Side-chain replacements in a minibinder against a Nocardia YbaB/EbfC family protein

The target, a YbaB/EbfC family DNA-binding protein from Nocardia: MGGEHVDQRRARAEKIDEAIGVVRAQARAADRSMAIEVDAYGQITQIKLAPHAAAEGTQQLERTIIEQYRAARADAETQAHKVYEQFLRNEKKDAAPATPQPEWADPDDAQPVRLWANTR

The starting binder, 69 residues long: SKTLWEKYVELFREKGSPMLKQLVKQLDKLVELASGDPEKKEEVEKAALRILEEVYPDEFEEIKKEVLA

Predicted structure:
Amino acid sequence: MGGEHVDQRRARAEKIDEAIGVVRAQARAADRSMAIEVDAYGQITQIKLAPHAAAEGTQQLERTIIEQYRAARADAETQAHKVYEQFLRNEKKDAAPATPQPEWADPDDAQPVRLWANTR
Amino acid sequence: SKTLWEKYVELFREKGSPMLKQLVKQLDKLVELASGDPEKKEEVEKAALRILEEVYPDEFEEIKKEVLA
């Protein structure tokens, strides 16, 4: 019976799921007509539409929202893949010889989206 | 008689998840801003439905079954 191995795999899967569950990605229209935040599962966690978001026409409104949603969702999926890869890398470190990795502190999220933080 | 958008809004307000309700509320305000021009209002309503179908496909499909029933 692999009860201990099953428990370790379950605990590991739960930690990976928890880390993916906190992933958020943001996108905003360049004209500030809207901003959106999406999680790794494609769910909107925040959205703000400006009062005049339809002023340039309904086709532009639709394209802008859908484009920004798709961009944020793709970014959230990319961030989730990075989280998963970091978990795999950490397991390799635990099972493999310790080889120093360059500490390049240049995160891919170097420019946070301030719009949302202010609208909370 | 109620438009298609109005039928969806009623059901989403009753049954929608909190974030879906927030999006519906904001889209409905944009529909109301277009209410002085019936053609523009209809275009905004159709765009709002397409947005909801893209962003919340599972909830949209469930509500669609009720609207069309």

The site has two parts. One is the target's strand from T45 to L49, with a loop at either end, which mainly faces helix 2 of the binder. The other is a helical surface running from T58 to R70, which mainly faces binder helix 3. All structures and binding outcomes here come from computation, and none has been measured.

Each round makes one replacement in the parent, meaning the best design so far. The starting binder is the first parent.

1. Q: Binder E43, on helix 3, rests against target T58. What is the expected affinity change for the E43L variant?

A: A decrease, so the parent stays. The variant cannot be placed on the target with confidence, which leaves its contacts unknown. A polar side chain may suit the surroundings of the small, polar T58 better than leucine does.

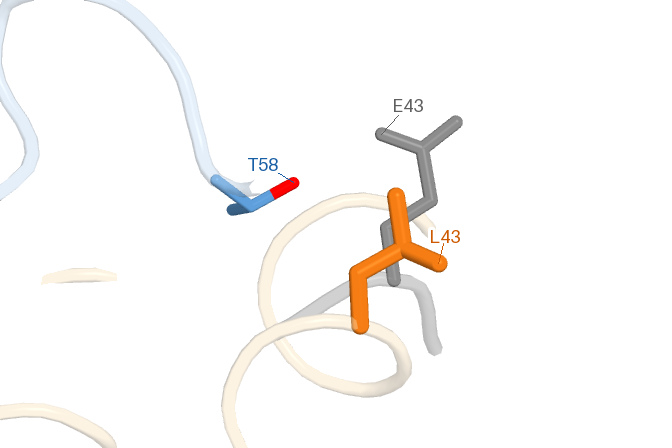
E43L beside target T58, with the old side chain in gray, the new one in orange and target residues in blue. Only one of the repeated predictions is pictured each time, with dashes for its possible hydrogen bonds; a bond that most other predictions lack is treated as absent in the text.

2. Q: Binder Q26, on helix 2, hydrogen-bonds to the backbone of target I47 and L49 and lies against L49. Is Q26I predicted to render the binder less effective?

A: Yes, less effective, and Q26 is kept. No reliable bound structure emerges. Isoleucine has no side-chain donor or acceptor, so the likely cost is the hydrogen bonding to the target strand.

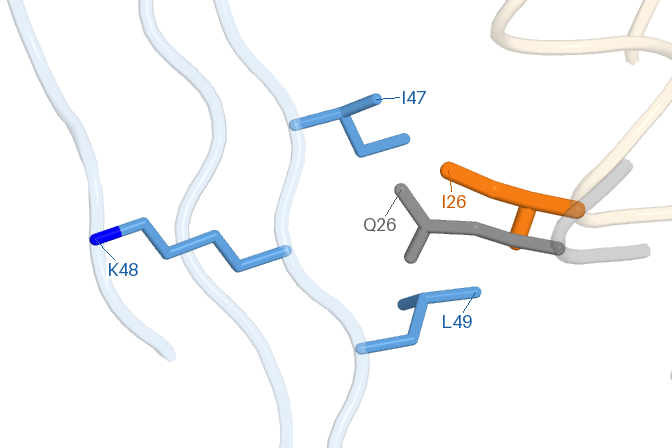
Q26I with target I47, K48 and L49.

3. Q: Binder V55, on helix 3, touches target I44 and Y69. Is the V55T variant expected to bind the target worse?

A: Yes, worse, and it is set aside. Its position on the target is uncertain. Threonine has nearly the shape of valine but trades a methyl for a hydroxyl, which probably sits poorly between an aliphatic side chain and an aromatic ring.

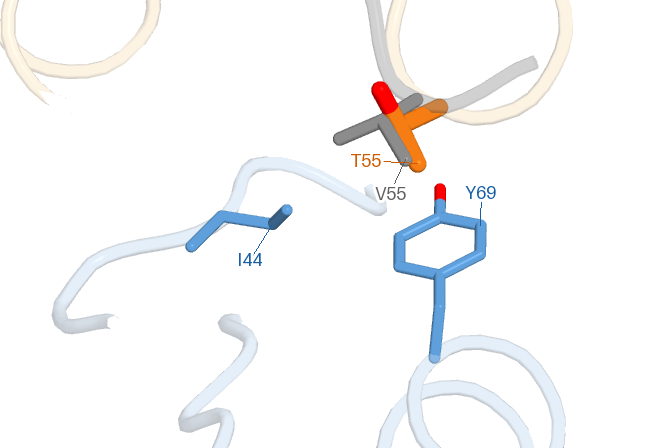
V55T with target I44 and Y69.

4. Q: Binder Q26 reaches the backbone of target I47 and L49 with its amide. Does Q26D leave predicted binding unchanged?

A: No, predicted binding goes down, and the parent stands. The modelled complex is too doubtful to read contacts from. Aspartate is polar but one methylene shorter than glutamine, so it may fall short of the strand.

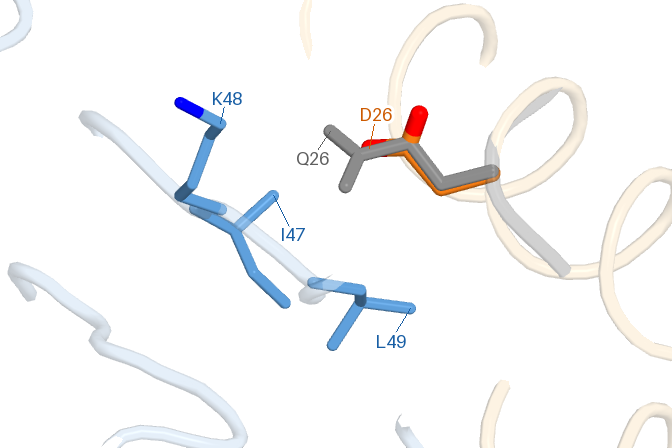
Q26D laid onto the parent's pose, with target I47, K48 and L49.

5. Q: Binder I51, on helix 3, sits against E62 and I65 of the target helix. What is the expected affinity change for the I51A variant?

A: A decrease, so I51 remains. The variant has no dependable placement. Cutting the side chain back to a methyl probably leaves a gap between the helices and gives up nonpolar contact with I65.

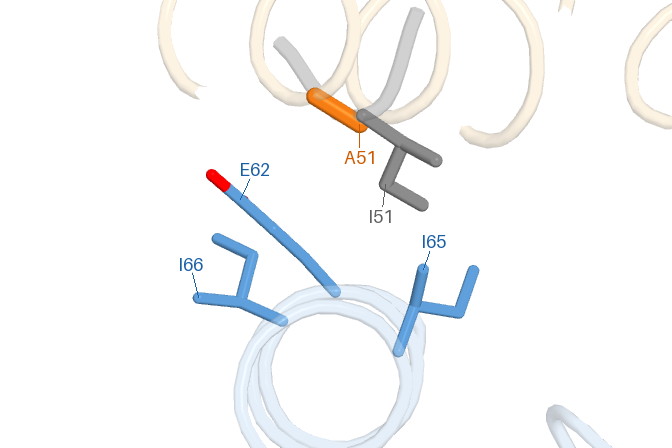
I51A with target E62, I65 and I66.

6. Q: Besides its hydrogen bonds, binder Q26 has a packing contact with target L49. Is Q26F predicted to make the binder less effective?

A: Yes, less effective, and the replacement is dropped. How the variant would dock is unclear. A phenyl ring offers more nonpolar surface, but it is bulky and cannot make the amide's hydrogen bonds, which seems a poor trade here.

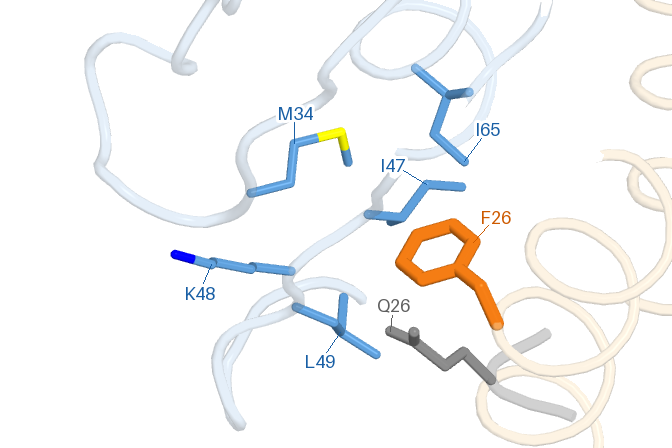
Q26F with target M34, I47, K48, L49 and I65.

7. Q: Binder V55 presents a small nonpolar side chain to target I44 and Y69. Is the V55I variant expected to bind worse?

A: No, it is predicted to bind far better, and it becomes the parent. I55 touches the same target residues. Elsewhere, binder Q26 gains contact with target K48, and binder Y56 gains a hydrogen bond to the backbone of target I44. The extra carbon plausibly fills the space more fully and lets the surrounding interface settle.

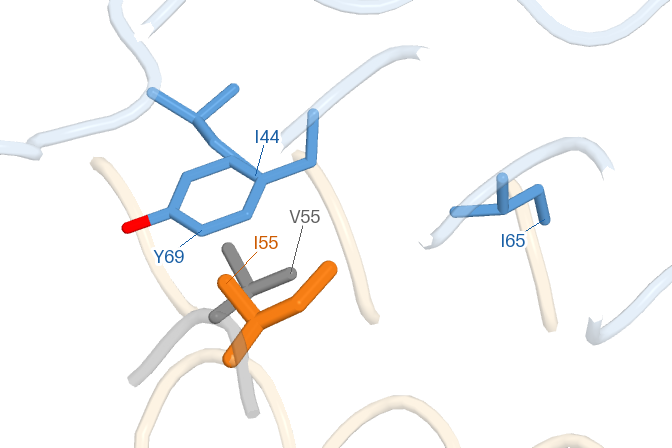
V55I with target I44, I65 and Y69.

8. Q: Binder I55 now occupies the spot beside target I44 and Y69. Does I55K leave predicted binding unchanged?

A: No, predicted binding goes down sharply, so I55 stays. No trustworthy complex is obtained. Lysine would bring a charge into largely nonpolar surroundings, and together with the threonine result this suggests that the position needs a hydrophobic side chain.

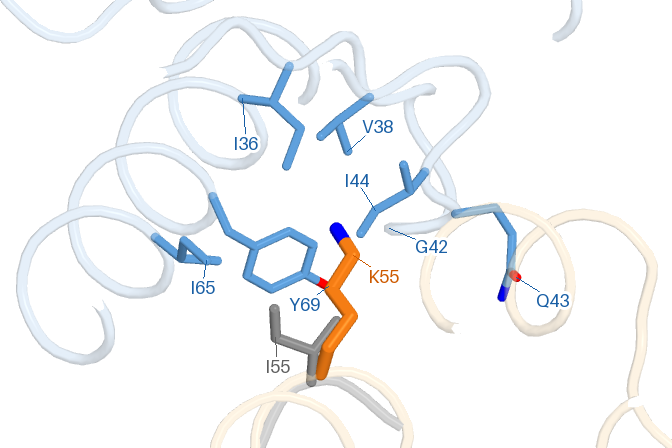
I55K laid onto the parent's pose, with target residues including Q43, I44, I65 and Y69.

9. Q: Binder E54, on helix 3, lies against target I66 and forms a salt bridge with target R70. What is the expected affinity change for the E54T variant?

A: A decrease, and E54 is retained. T54 still touches I66, but the salt bridge is gone. Losing that charge pair is the likely cause, since threonine is both short and neutral.

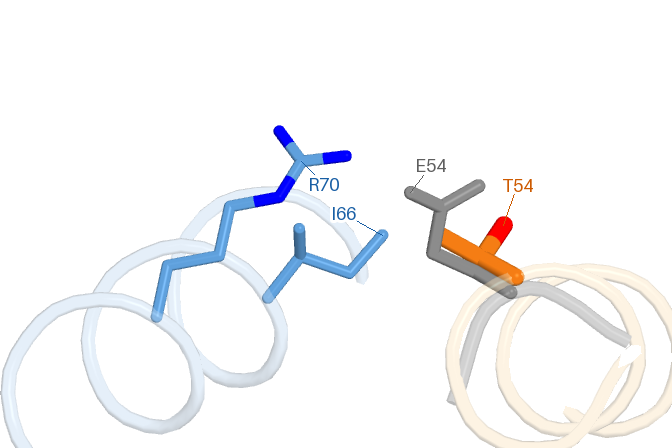
E54T with target I66 and R70.

10. Q: Binder L27, on helix 2, leans on target L49. Is L27I predicted to render the binder less effective?

A: Yes, less effective, so the parent keeps L27. I27 only grazes L49. Isoleucine has the same atoms as leucine but branches closer to the backbone, which apparently draws its bulk away from the target.

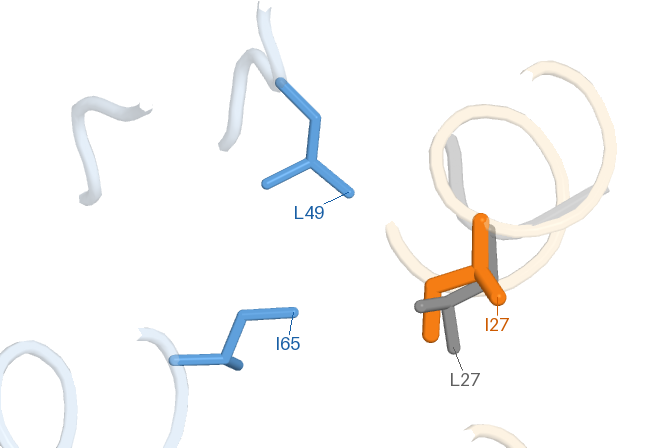
L27I with target L49 and I65.

11. Q: Binder L23, on helix 2, makes only glancing contact with target I44 and I47. Is the L23V variant expected to bind worse?

A: No, about equally, and it is not carried forward. V23 sits more snugly against both residues, but binder Y56 loses its hydrogen bond to the backbone of target I44. The gain and the loss may cancel.

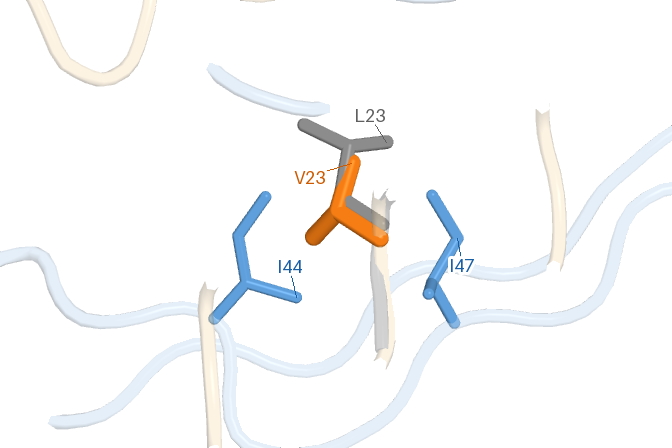
L23V with target I44 and I47.

12. Q: In the current parent, binder Q26 lies along target I47, K48 and L49 and hydrogen-bonds to the L49 backbone. Does Q26H leave predicted binding unchanged?

A: No, predicted binding falls steeply, and Q26 stays. The variant finds no convincing bound arrangement. Histidine can form hydrogen bonds, but its rigid ring probably cannot put a polar atom where the slender, flexible glutamine does.

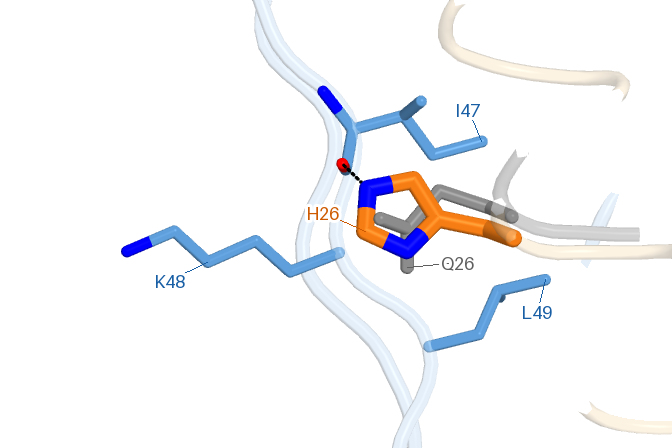
Q26H with target I47, K48 and L49.

13. Q: Binder L27 meets target L49 in a leucine-to-leucine contact. What is the expected affinity change for the L27Y variant?

A: A large decrease, so the parent is unchanged. The docking is too uncertain to show what tyrosine touches. Its ring and hydroxyl may crowd a space where even the change to isoleucine is unfavorable.

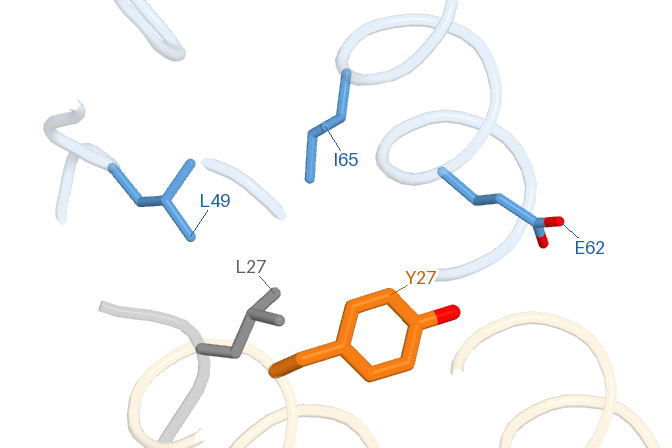
L27Y with target L49, E62 and I65.

14. Q: Binder Q22, on helix 2, hydrogen-bonds to the backbone of target T45 in this parent. Is Q22L predicted to make the binder less effective?

A: No, more effective, and V55I+Q22L becomes the parent. L22 gives up the hydrogen bond and rests against T45, while binder I55 loses its contact with target I44. The old bond may have been worth little in competition with water, whereas leucine can cover nonpolar surface and is well suited to a helix.

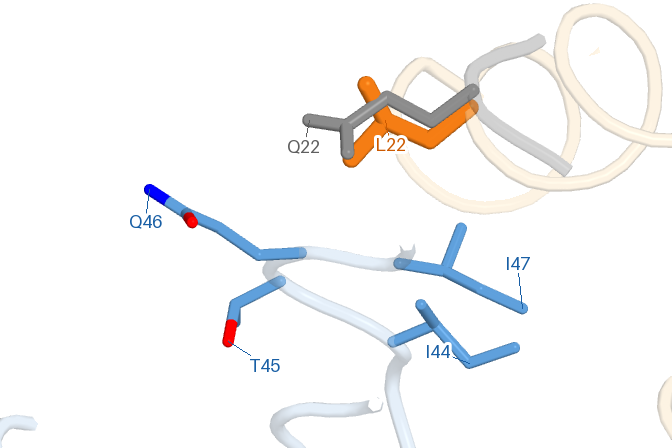
Q22L with target I44, T45, Q46 and I47.

15. Q: Binder L30, on helix 2, nestles among target L49, A53 and L61. Is the L30I variant expected to bind worse?

A: No, about equally, and L30 is kept. Of those partners, I30 retains only L49. Nearby, binder E43 gains contact with target T58 as binder A47 loses it. These contacts do not explain why the reduced packing has no clear cost.

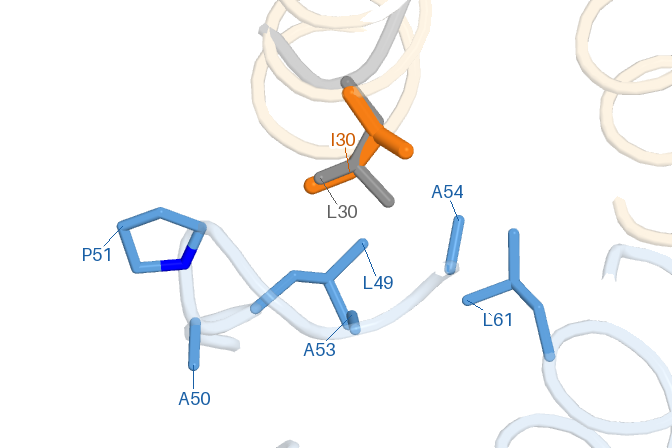
L30I with target residues including L49, P51, A53 and L61.

16. Q: Binder Q26 still runs alongside target I47, K48 and L49, with a hydrogen bond to the L49 backbone. Does Q26E leave predicted binding unchanged?

A: Yes, essentially unchanged, so the parent stands. E26 preserves the packing and the backbone hydrogen bond and adds a salt bridge with target K48. Glutamate shares glutamine's length and shape, which probably sets it apart from aspartate and the other replacements here. The salt bridge may only repay the cost of partly burying a charge.

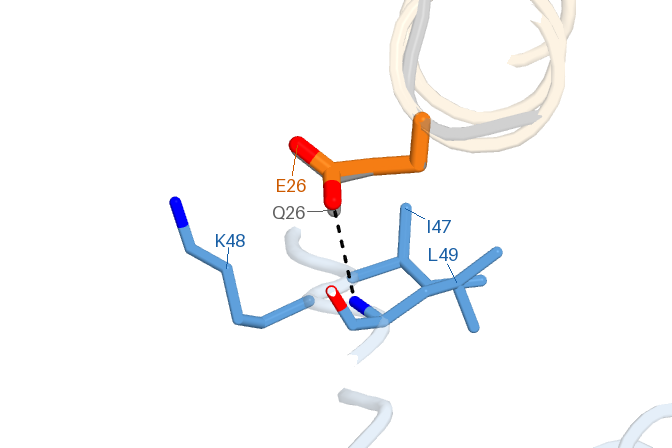
Q26E with target I47, K48 and L49.

17. Q: Binder M19, on helix 2, lies against Q43 and I44 in a target loop. What is the expected affinity change for the M19G variant?

A: An increase, and the replacement is carried forward. The G19 backbone hydrogen-bonds to target Q43, and binder Y56 gains a hydrogen bond to Q43 as well, while binder A47 loses contact with target T58. Glycine usually costs helix stability, but removing the methionine may give Q43 room to form these polar contacts.

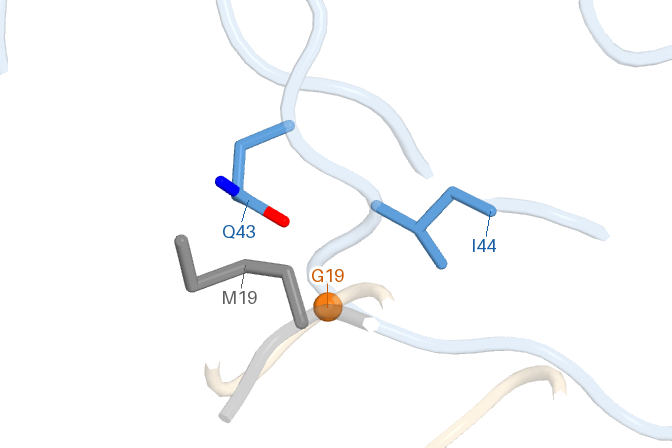
M19G with target Q43 and I44.

The best design overall is M19G+Q22L+V55I, which has a confidently modelled interface and is predicted to bind far better than the start: SKTLWEKYVELFREKGSPGLKLLVKQLDKLVELASGDPEKKEEVEKAALRILEEIYPDEFEEIKKEVLA

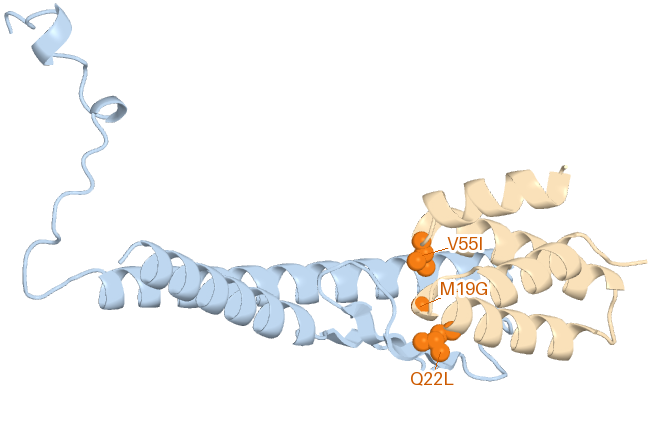
The whole final complex, with the target in pale blue, the binder in pale orange and the side chains that differ from the start as orange spheres.

What does this target want from a binder? Along the target strand, the predictions favor a long, slender polar side chain at binder position 26 that reaches the backbone of target L49. Glutamine and glutamate serve about equally, while shorter, nonpolar or ring-bearing replacements fare worse. Around it they favor aliphatic residues, with leucine at 22 against target T45 and leucine at 27 against target L49. Binder positions 23 and 30 are more forgiving, accepting valine and isoleucine respectively in place of leucine.

Against the target helix, the predictions favor isoleucine at binder position 55, beside target Y69, which gives the largest single gain. They also favor isoleucine at 51 against target I65, and glutamate at 54 to pair with target R70. At the target's Q43 loop, glycine is preferred to methionine at binder position 19. Binder Y56 hydrogen-bonds to that loop and binder R50 pairs with target E62, though neither is tested by replacement.

The changes to avoid in the binder, according to the predictions, are a polar or charged residue at 55, tyrosine or isoleucine at 27, alanine at 51, leucine at 43, and loss of the salt bridge at 54.